The surface we are looking at is mostly helical: a patch of alanine, leucine, isoleucine and proline, bordered by charged side chains, most of them acidic, with a loop alongside. It belongs to a bacterial SnoaL-like domain-containing protein, and it is covered by a helical minibinder of 76 residues.

Here is the target: MTTDEMSAITRLHAELEQNGEYEPLIATLVDEPIFEFHPPGGQLRGGDTLRRFYTRFLREFMPLVEETILIGEWATPDACVHEYQLRLRIDGQLENHQLMGSIYGSEDRIGGERLYGGERLMDLMLGEFKSELVPIEGRTQWAIE

And here is the starting binder: MESKEERLKRLFSELGIFLLMRILAKRGDDELLEEVGKKFGVSPKVVEAFRELVIEKNLSIEEDLKAFKELLKEND

Co-folded model of the target and the binder:
Amino acid sequence: MTTDEMSAITRLHAELEQNGEYEPLIATLVDEPIFEFHPPGGQLRGGDTLRRFYTRFLREFMPLVEETILIGEWATPDACVHEYQLRLRIDGQLENHQLMGSIYGSEDRIGGERLYGGERLMDLMLGEFKSELVPIEGRTQWAIE
Amino acid sequence: MESKEERLKRLFSELGIFLLMRILAKRGDDELLEEVGKKFGVSPKVVEAFRELVIEKNLSIEEDLKAFKELLKEND
Repeated sequence: MTTDEMSAITRLHAELEQNGEYEPLIATLVDEPIFEFHPPGGQLRGGDTLRRFYTRFLREFMPLVEETILIGEWATPDACVHEYQLRLRIDGQLENHQLMGSIYGSEDRIGGERLYGGERLMDLMLGEFKSELVPIEGRTQWAIE
Repeated sequence: MESKEERLKRLFSELGIFLLMRILAKRGDDELLEEVGKKFGVSPKVVEAFRELVIEKNLSIEEDLKAFKELLKEND
């Protein structure tokens, strides 16, 4: 992908999440994607796992999100970094959270993501899938060398 | 009249839709491709023409993008 294509698919992926478009959203991913969450420093791996994750994520997490504010975007042909402020509404109370996501391309699709944020935000995003995280063994995915 | 910011947003939206439609066409997911086309305002004629081109020609992303833009103009 070009830098513009990497940016475009990342923005489309985010828009599909916000609109709850499950099957198009999954189609932006490779067959065996890898998502990392920091904290706690673990991975969800594979198409079946990410399908189940996104089913719950769109049903239970995305409805909590009142507003998503894109603060910054940095892209190369290989990756796109998005910085967000997320404003969540939980039991009538507003919560402000910060999220940094590195999205990695693989040919014409998204190969995976690394997400960084506060523990509460990660717990809310993961829900029951926190127990399905596997350790990062050796080097993290998409290390540059 | 379209502002600079609106023009940039529209261009990125079109590129993202193109990439998704190309992925679905190459995968043979015709039903989802039609749904995505309808969702994002791409006519059924353009969707079918693009699907056939992507499957038959096995072209690069750049070549498929050029063809997609031409199909949009010709069927507008």

Every structure and binding effect that follows is a model's prediction, not an experimental finding. In each trial, a script makes one swap in the template, meaning the best design so far, and we compare the two.

## Trial 1: p.Leu32Ile

We begin in the binder's second helix, where Leu32, resting against the target's Glu23 and Pro24, becomes isoleucine. The swap is expected to hurt, so the template stays. Isoleucine reaches the same partners, but the binder's Arg27 now lies near the target's Arg51 and Arg109. Branching closer to the backbone may shift the fit and bring these positive charges together.

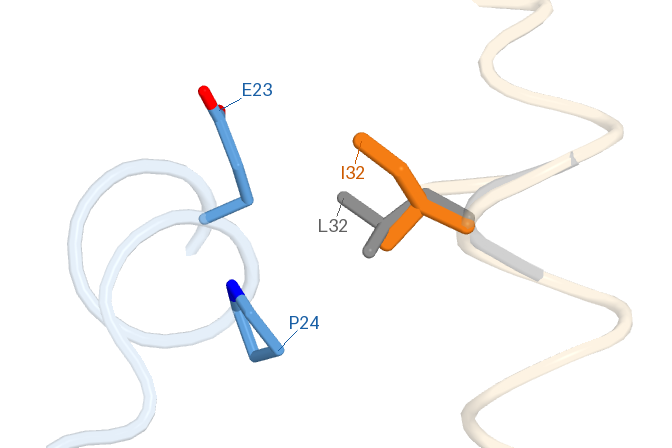
Here is p.Leu32Ile by target Glu23 and Pro24, with the old side chain gray, the new one orange and target residues blue. The close-ups each come from a single predicted structure, whose polar contacts are dashed; the text follows the consensus of the predictions, so the two can differ.

## Trial 2: p.Ile61Arg

In the binder's fourth helix, Ile61 leans on the target's loop residue Asp108. Putting arginine there is expected to help, and this design becomes the template. Arg61 lies against the target's Met1 and Glu5 and forms a salt bridge with the glutamate. A long, positive side chain probably suits this acidic edge better than a hydrocarbon does.

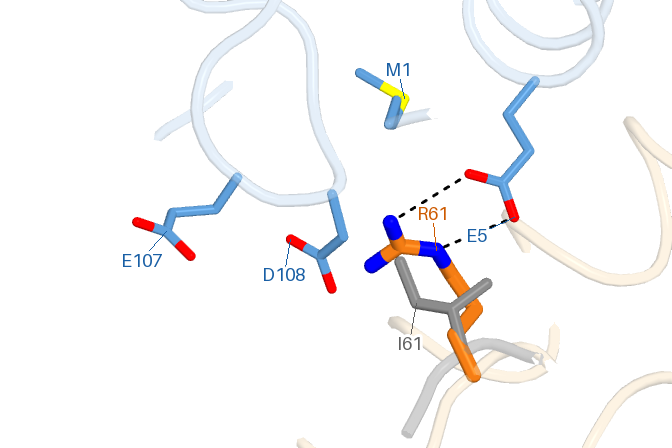
We see p.Ile61Arg with target Met1, Glu5, Glu107 and Asp108.

## Trial 3: p.Arg27Tyr

The binder's Arg27, in the first helix, only grazes the target's Ala27, and here it becomes tyrosine. This is expected to hurt badly, and we keep arginine. The variant cannot be placed on the target with confidence, and so light an original contact does not explain so large a loss.

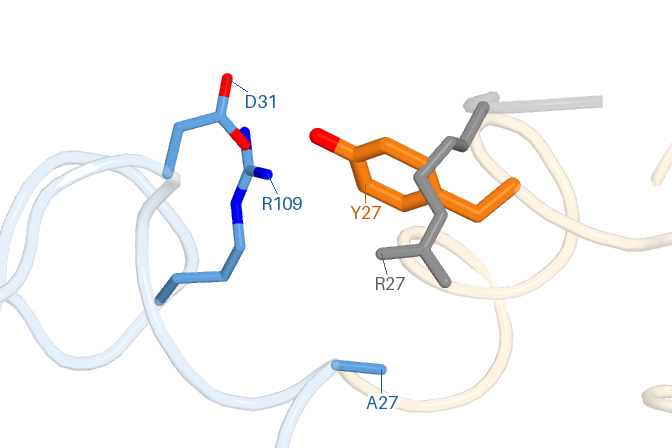
The p.Arg27Tyr variant is laid onto the template's pose, near target Ala27, Asp31 and Arg109.

## Trial 4: p.Phe40Ile

Now isoleucine replaces Phe40, which reaches from the binder's second helix to the target's Leu12 and Leu16. The change is expected to hurt and is dropped. Ile40 makes no lasting contact with the target. Both side chains are hydrophobic, so the likely difference is the reach and breadth of the aromatic ring.

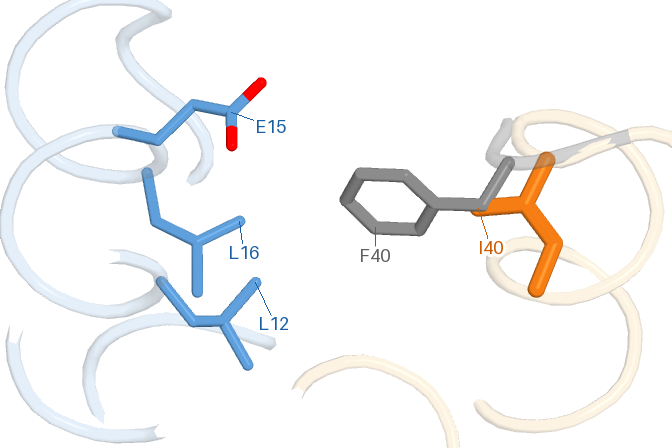
Target Leu12, Glu15 and Leu16 are drawn around p.Phe40Ile.

## Trial 5: p.Leu32Phe

We return to the binder's Leu32, on the target's Glu23 and Pro24, this time with phenylalanine. It is expected to hurt a great deal, so leucine stays. The ring touches Glu23 but loses Pro24, and the binder's Arg27 again approaches the target's Arg109. Together with the isoleucine result, this suggests that leucine's particular shape matters here.

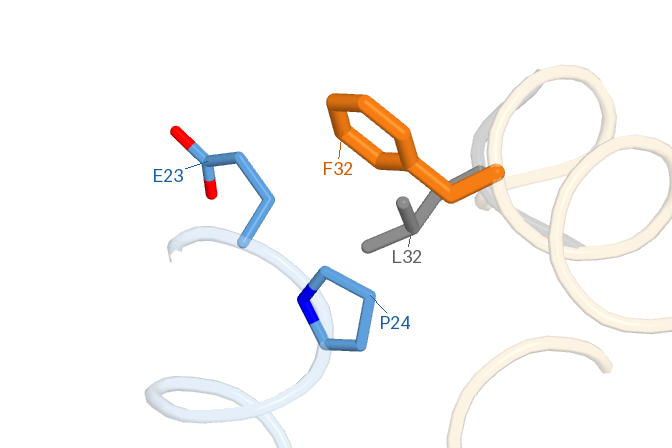
This view shows p.Leu32Phe beside target Glu23 and Pro24.

## Trial 6: p.Phe12Thr

Phe12, in the binder's first helix, sits against the target's Ala8. Exchanging it for threonine is expected to help, and we carry it forward. Thr12 only brushes the target's Leu12 and Glu15, but contacts appear elsewhere. The binder's Lys4 makes a backbone hydrogen bond to the target's Asn19, while the binder's Arg7 forms a salt bridge with the target's Glu15 and a hydrogen bond to its Gln18. Removing the bulky ring may let the helix settle differently.

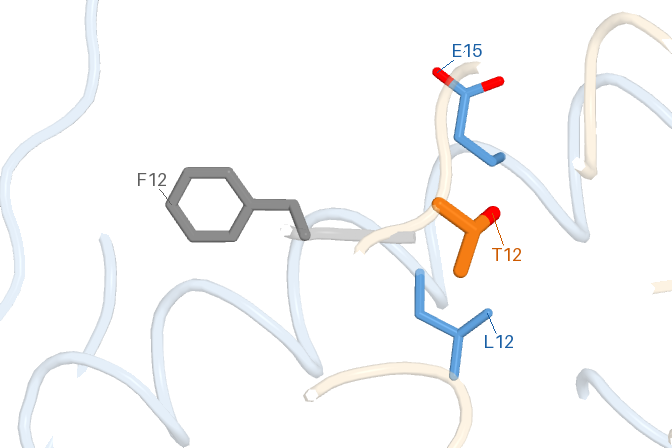
For p.Phe12Thr, the old binder is laid onto the new pose, with target Leu12 and Glu15.

## Trial 7: p.Ser13Arg

Next door, the binder's Ser13, in faint contact with the target's Ala8, becomes arginine. This swap is expected to help, giving us a new template. Arg13 forms a salt bridge with the target's Glu15, and the binder's Thr12 and Phe40 settle onto the target's Ala8 and Leu12, respectively. The contacts just gained by the binder's Lys4 and Arg7 disappear. Position 13 may be the better place from which to reach Glu15 while preserving hydrophobic packing.

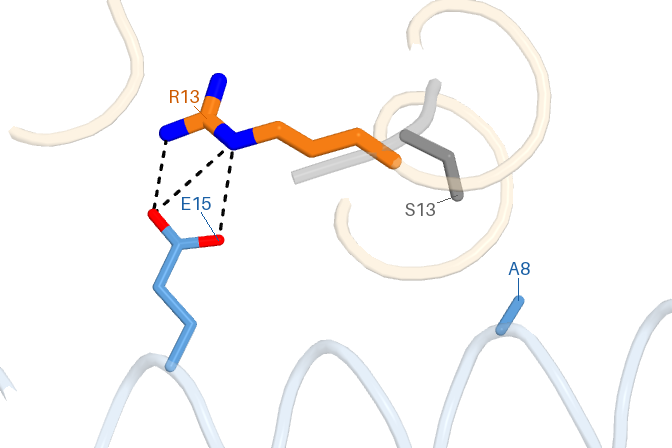
Here p.Ser13Arg appears with target Ala8 and Glu15.

## Trial 8: p.Arg51Tyr

The binder's own Arg51, in its third helix, has no consistent partner on the target. What about tyrosine? It is expected to hurt severely, and the template is unchanged. No reliable binding arrangement emerges. The contacts do not explain this, though the arginine might support the binder's own fold.

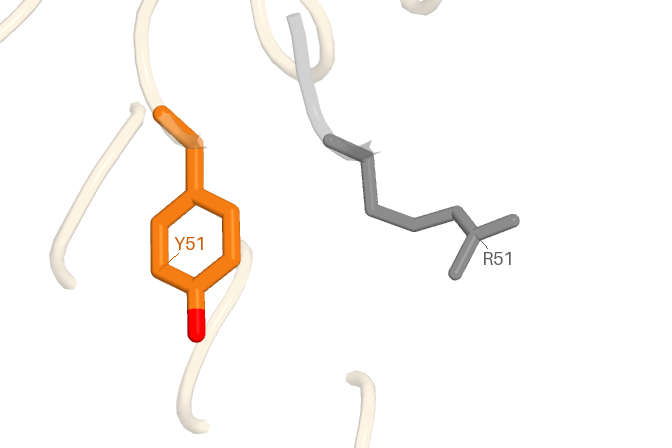
The p.Arg51Tyr variant is laid onto the template's pose, with no target residue near enough to draw.

## Trial 9: p.Leu19Arg

Back in the binder's first helix, arginine replaces Leu19, which lies against the target's Glu5. The swap is expected to hurt greatly, so we discard it. The model finds no convincing placement for this variant. Although a glutamate is close, so are the target's nonpolar Ala8 and Ile9, and a charge may be costly to bury beside them.

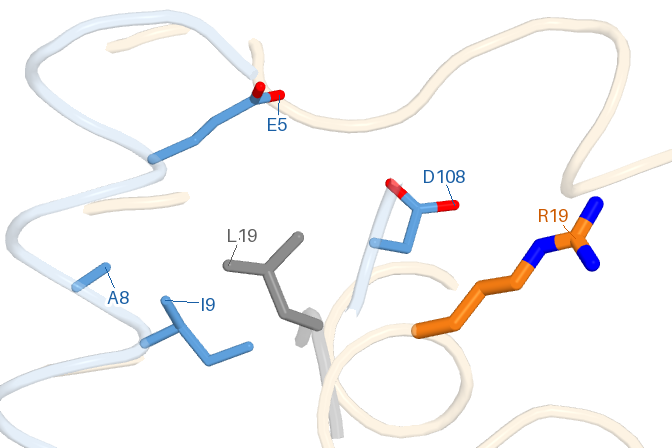
We see p.Leu19Arg among target Glu5, Ala8, Ile9 and Asp108.

## Trial 10: p.Met21Phe

Met21 also belongs to the binder's first helix, but makes no regular contact with the target. Phenylalanine here is expected to make little difference, and we keep methionine. The ring finds no steady partner either, probably because this position faces away from the interface.

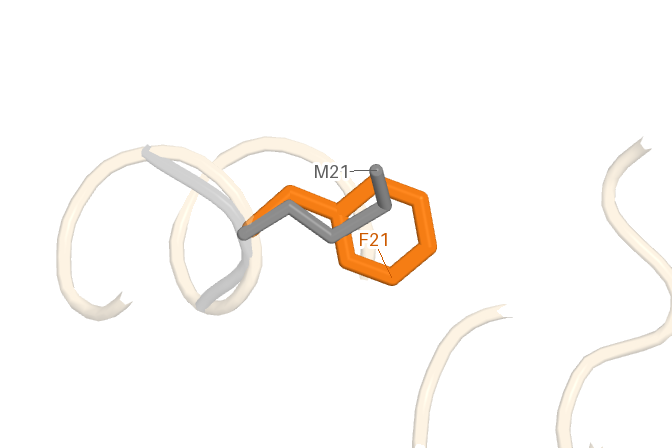
This is p.Met21Phe, with no target residue close enough to show.

## Trial 11: p.Leu8Ala

Earlier in that helix, the binder's Leu8, which has no stable hold on the target, is trimmed to alanine. Predicted binding stays about the same, and so the template stands. Alanine is equally uninvolved, suggesting that the interface asks little of this side chain.

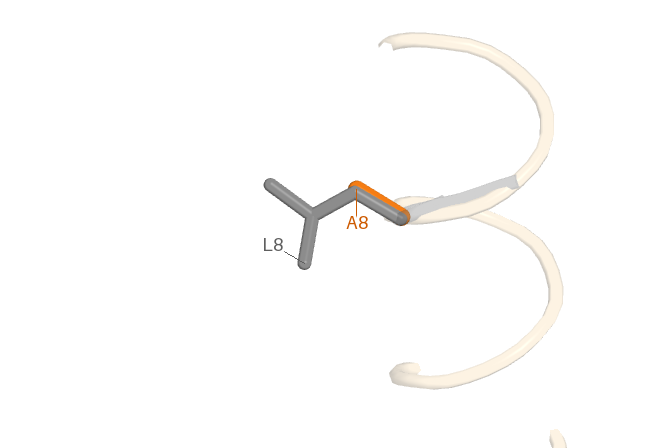
The swap p.Leu8Ala is shown with no target residue in drawing range.

## Trial 12: p.Thr12Ser

The binder's Thr12, now resting on the target's Ala8, loses a methyl group to become serine. This is expected neither to help nor to hurt appreciably, and threonine remains. Ser12 just skims the target's Ala8 and Arg11. With threonine preferred to phenylalanine and serine about its equal, modest size seems to matter more than close packing.

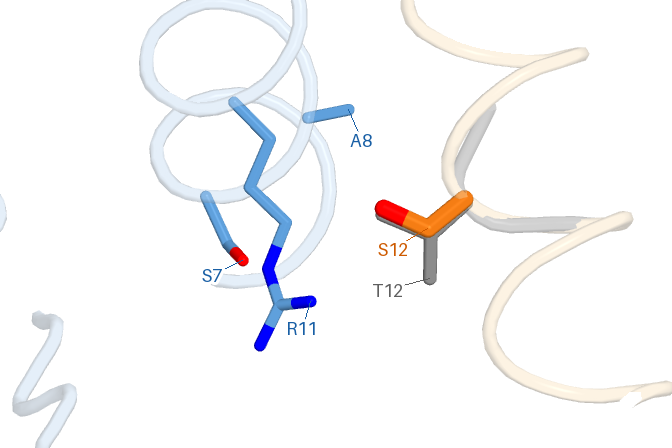
Target Ser7, Ala8 and Arg11 accompany p.Thr12Ser.

## Trial 13: p.Ile55Val

In the binder's third helix, valine replaces Ile55, a residue with no persistent target contact. The expected effect is negligible, so we leave the template alone. Valine does not engage the target either, and the binder presumably tolerates this small loss of bulk.

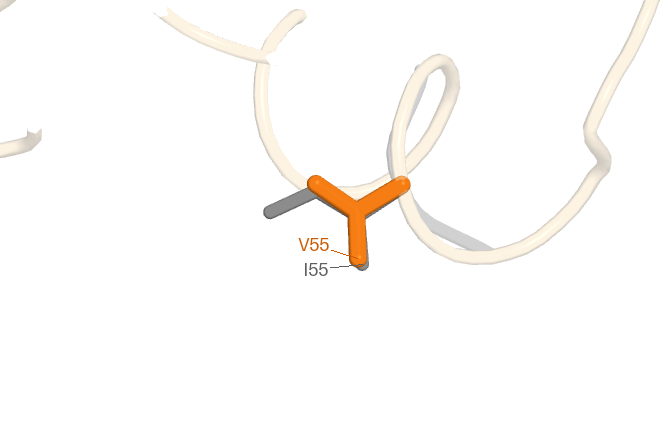
Here is p.Ile55Val, too far from the target for any of its residues to be drawn.

## Trial 14: p.Gly16Ile

Gly16, in the binder's first helix, lightly touches the target's Ala8 and Leu12. Isoleucine in its place is expected to hurt substantially, and glycine stays. Ile16 does press against both residues. The binder's Leu19 also picks up the target's Ala8 and Ile9, and the binder's Leu20 reaches the target's Pro24. But the binder's Thr12 leaves Ala8, and its Phe40 leaves Leu12. A likely reading is that glycine lets the helices approach closely, while a bulky side chain forces a poorer fit despite the added contacts.

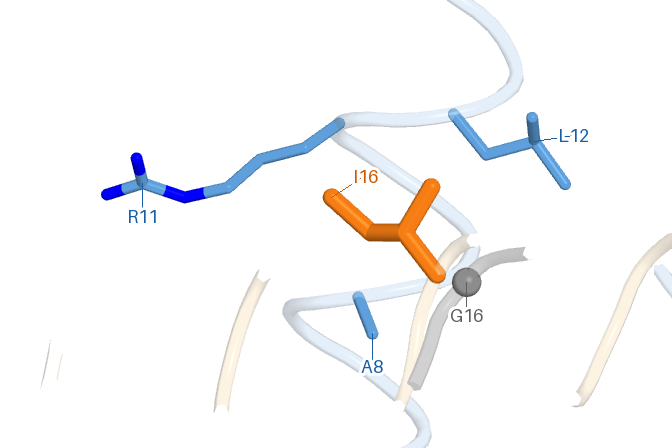
This view places p.Gly16Ile by target Ala8, Arg11 and Leu12.

## Trial 15: p.Arg61His

Histidine now replaces the binder's Arg61, which lies along the target's Glu5 and pairs with its charge. The swap is expected to hurt and is not kept. His61 still touches Glu5, but with a hydrogen bond in place of the salt bridge. Since arginine outperforms both isoleucine and the mostly neutral histidine, its charge and reach are the probable advantage.

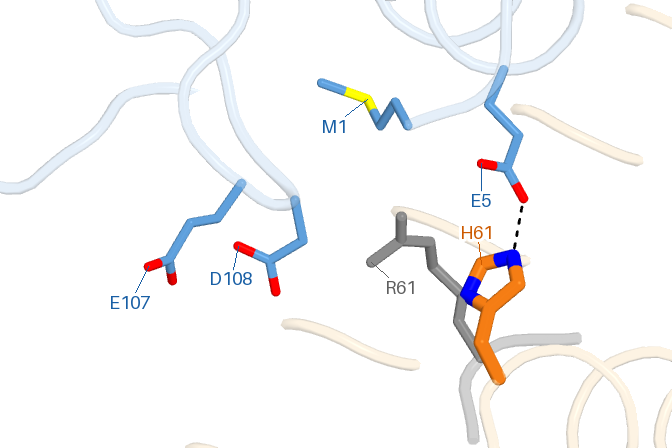
We see p.Arg61His with target Met1, Glu5, Glu107 and Asp108.

## Trial 16: p.Leu20Gln

The binder's Leu20, in the first helix, nestles against the target's Leu12. Changing it to glutamine is expected to hurt sharply, so we retain leucine. Gln20 still meets Leu12, but the binder's Val36, Lys39 and Phe40 lose their packing against the target's Pro24, Glu21 and Leu12, respectively. The binder's Arg22 gains a salt bridge to the target's Asp108, its Ile23 meets the target's Ala27, and its Arg27 nears the like-charged target Arg51. A polar amide in this hydrophobic patch may unsettle the wider interface.

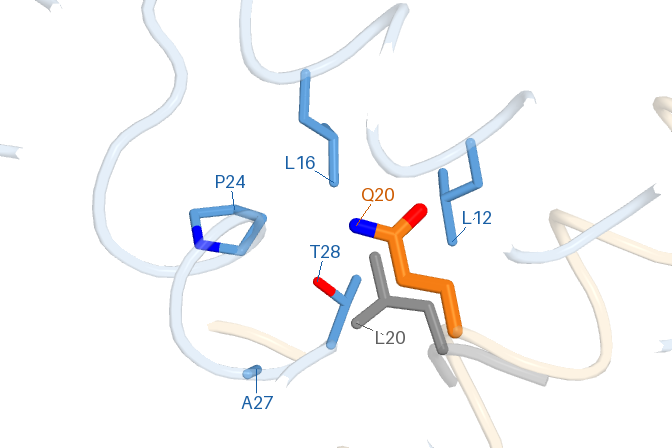
Target Leu12, Leu16, Pro24, Ala27 and Thr28 surround p.Leu20Gln.

## What this target wants

The best design overall carries p.Phe12Thr, p.Ser13Arg and p.Ile61Arg. It is predicted to bind far better than the starting binder, with a confidently modelled interface.

Its sequence is: MESKEERLKRLTRELGIFLLMRILAKRGDDELLEEVGKKFGVSPKVVEAFRELVIEKNLSREEDLKAFKELLKEND

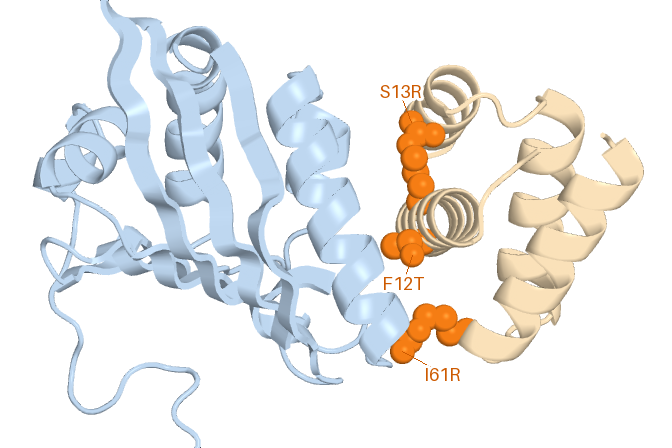
The whole final complex shows the target in pale blue and the binder in pale orange, with the side chains changed from the start as orange spheres.

The predictions favor a hydrophobic center with well-matched shapes. On the binder, that means leucine at 20 against the target's Leu12, phenylalanine at 40 across its Leu12 and Leu16, leucine at 32 on its Glu23 and Pro24, and leucine at 19 beside its Glu5. The binder's Leu15, Ile23, Val36 and Lys39 complete the modelled interface, though no trial tests them.

Facing the target's Ala8, the predictions prefer small binder residues: glycine at 16, and threonine or serine at 12. At the acidic edges, they favor arginine at 13 and 61, pairing with the target's Glu15 and Glu5.

They argue against bulk at binder position 16, charge or polarity at 19 and 20, a reshaped side chain at 32 and a shorter one at 40. They also disfavor tyrosine in place of the binder's Arg27 or Arg51, so a residue with little target contact is not necessarily free to change.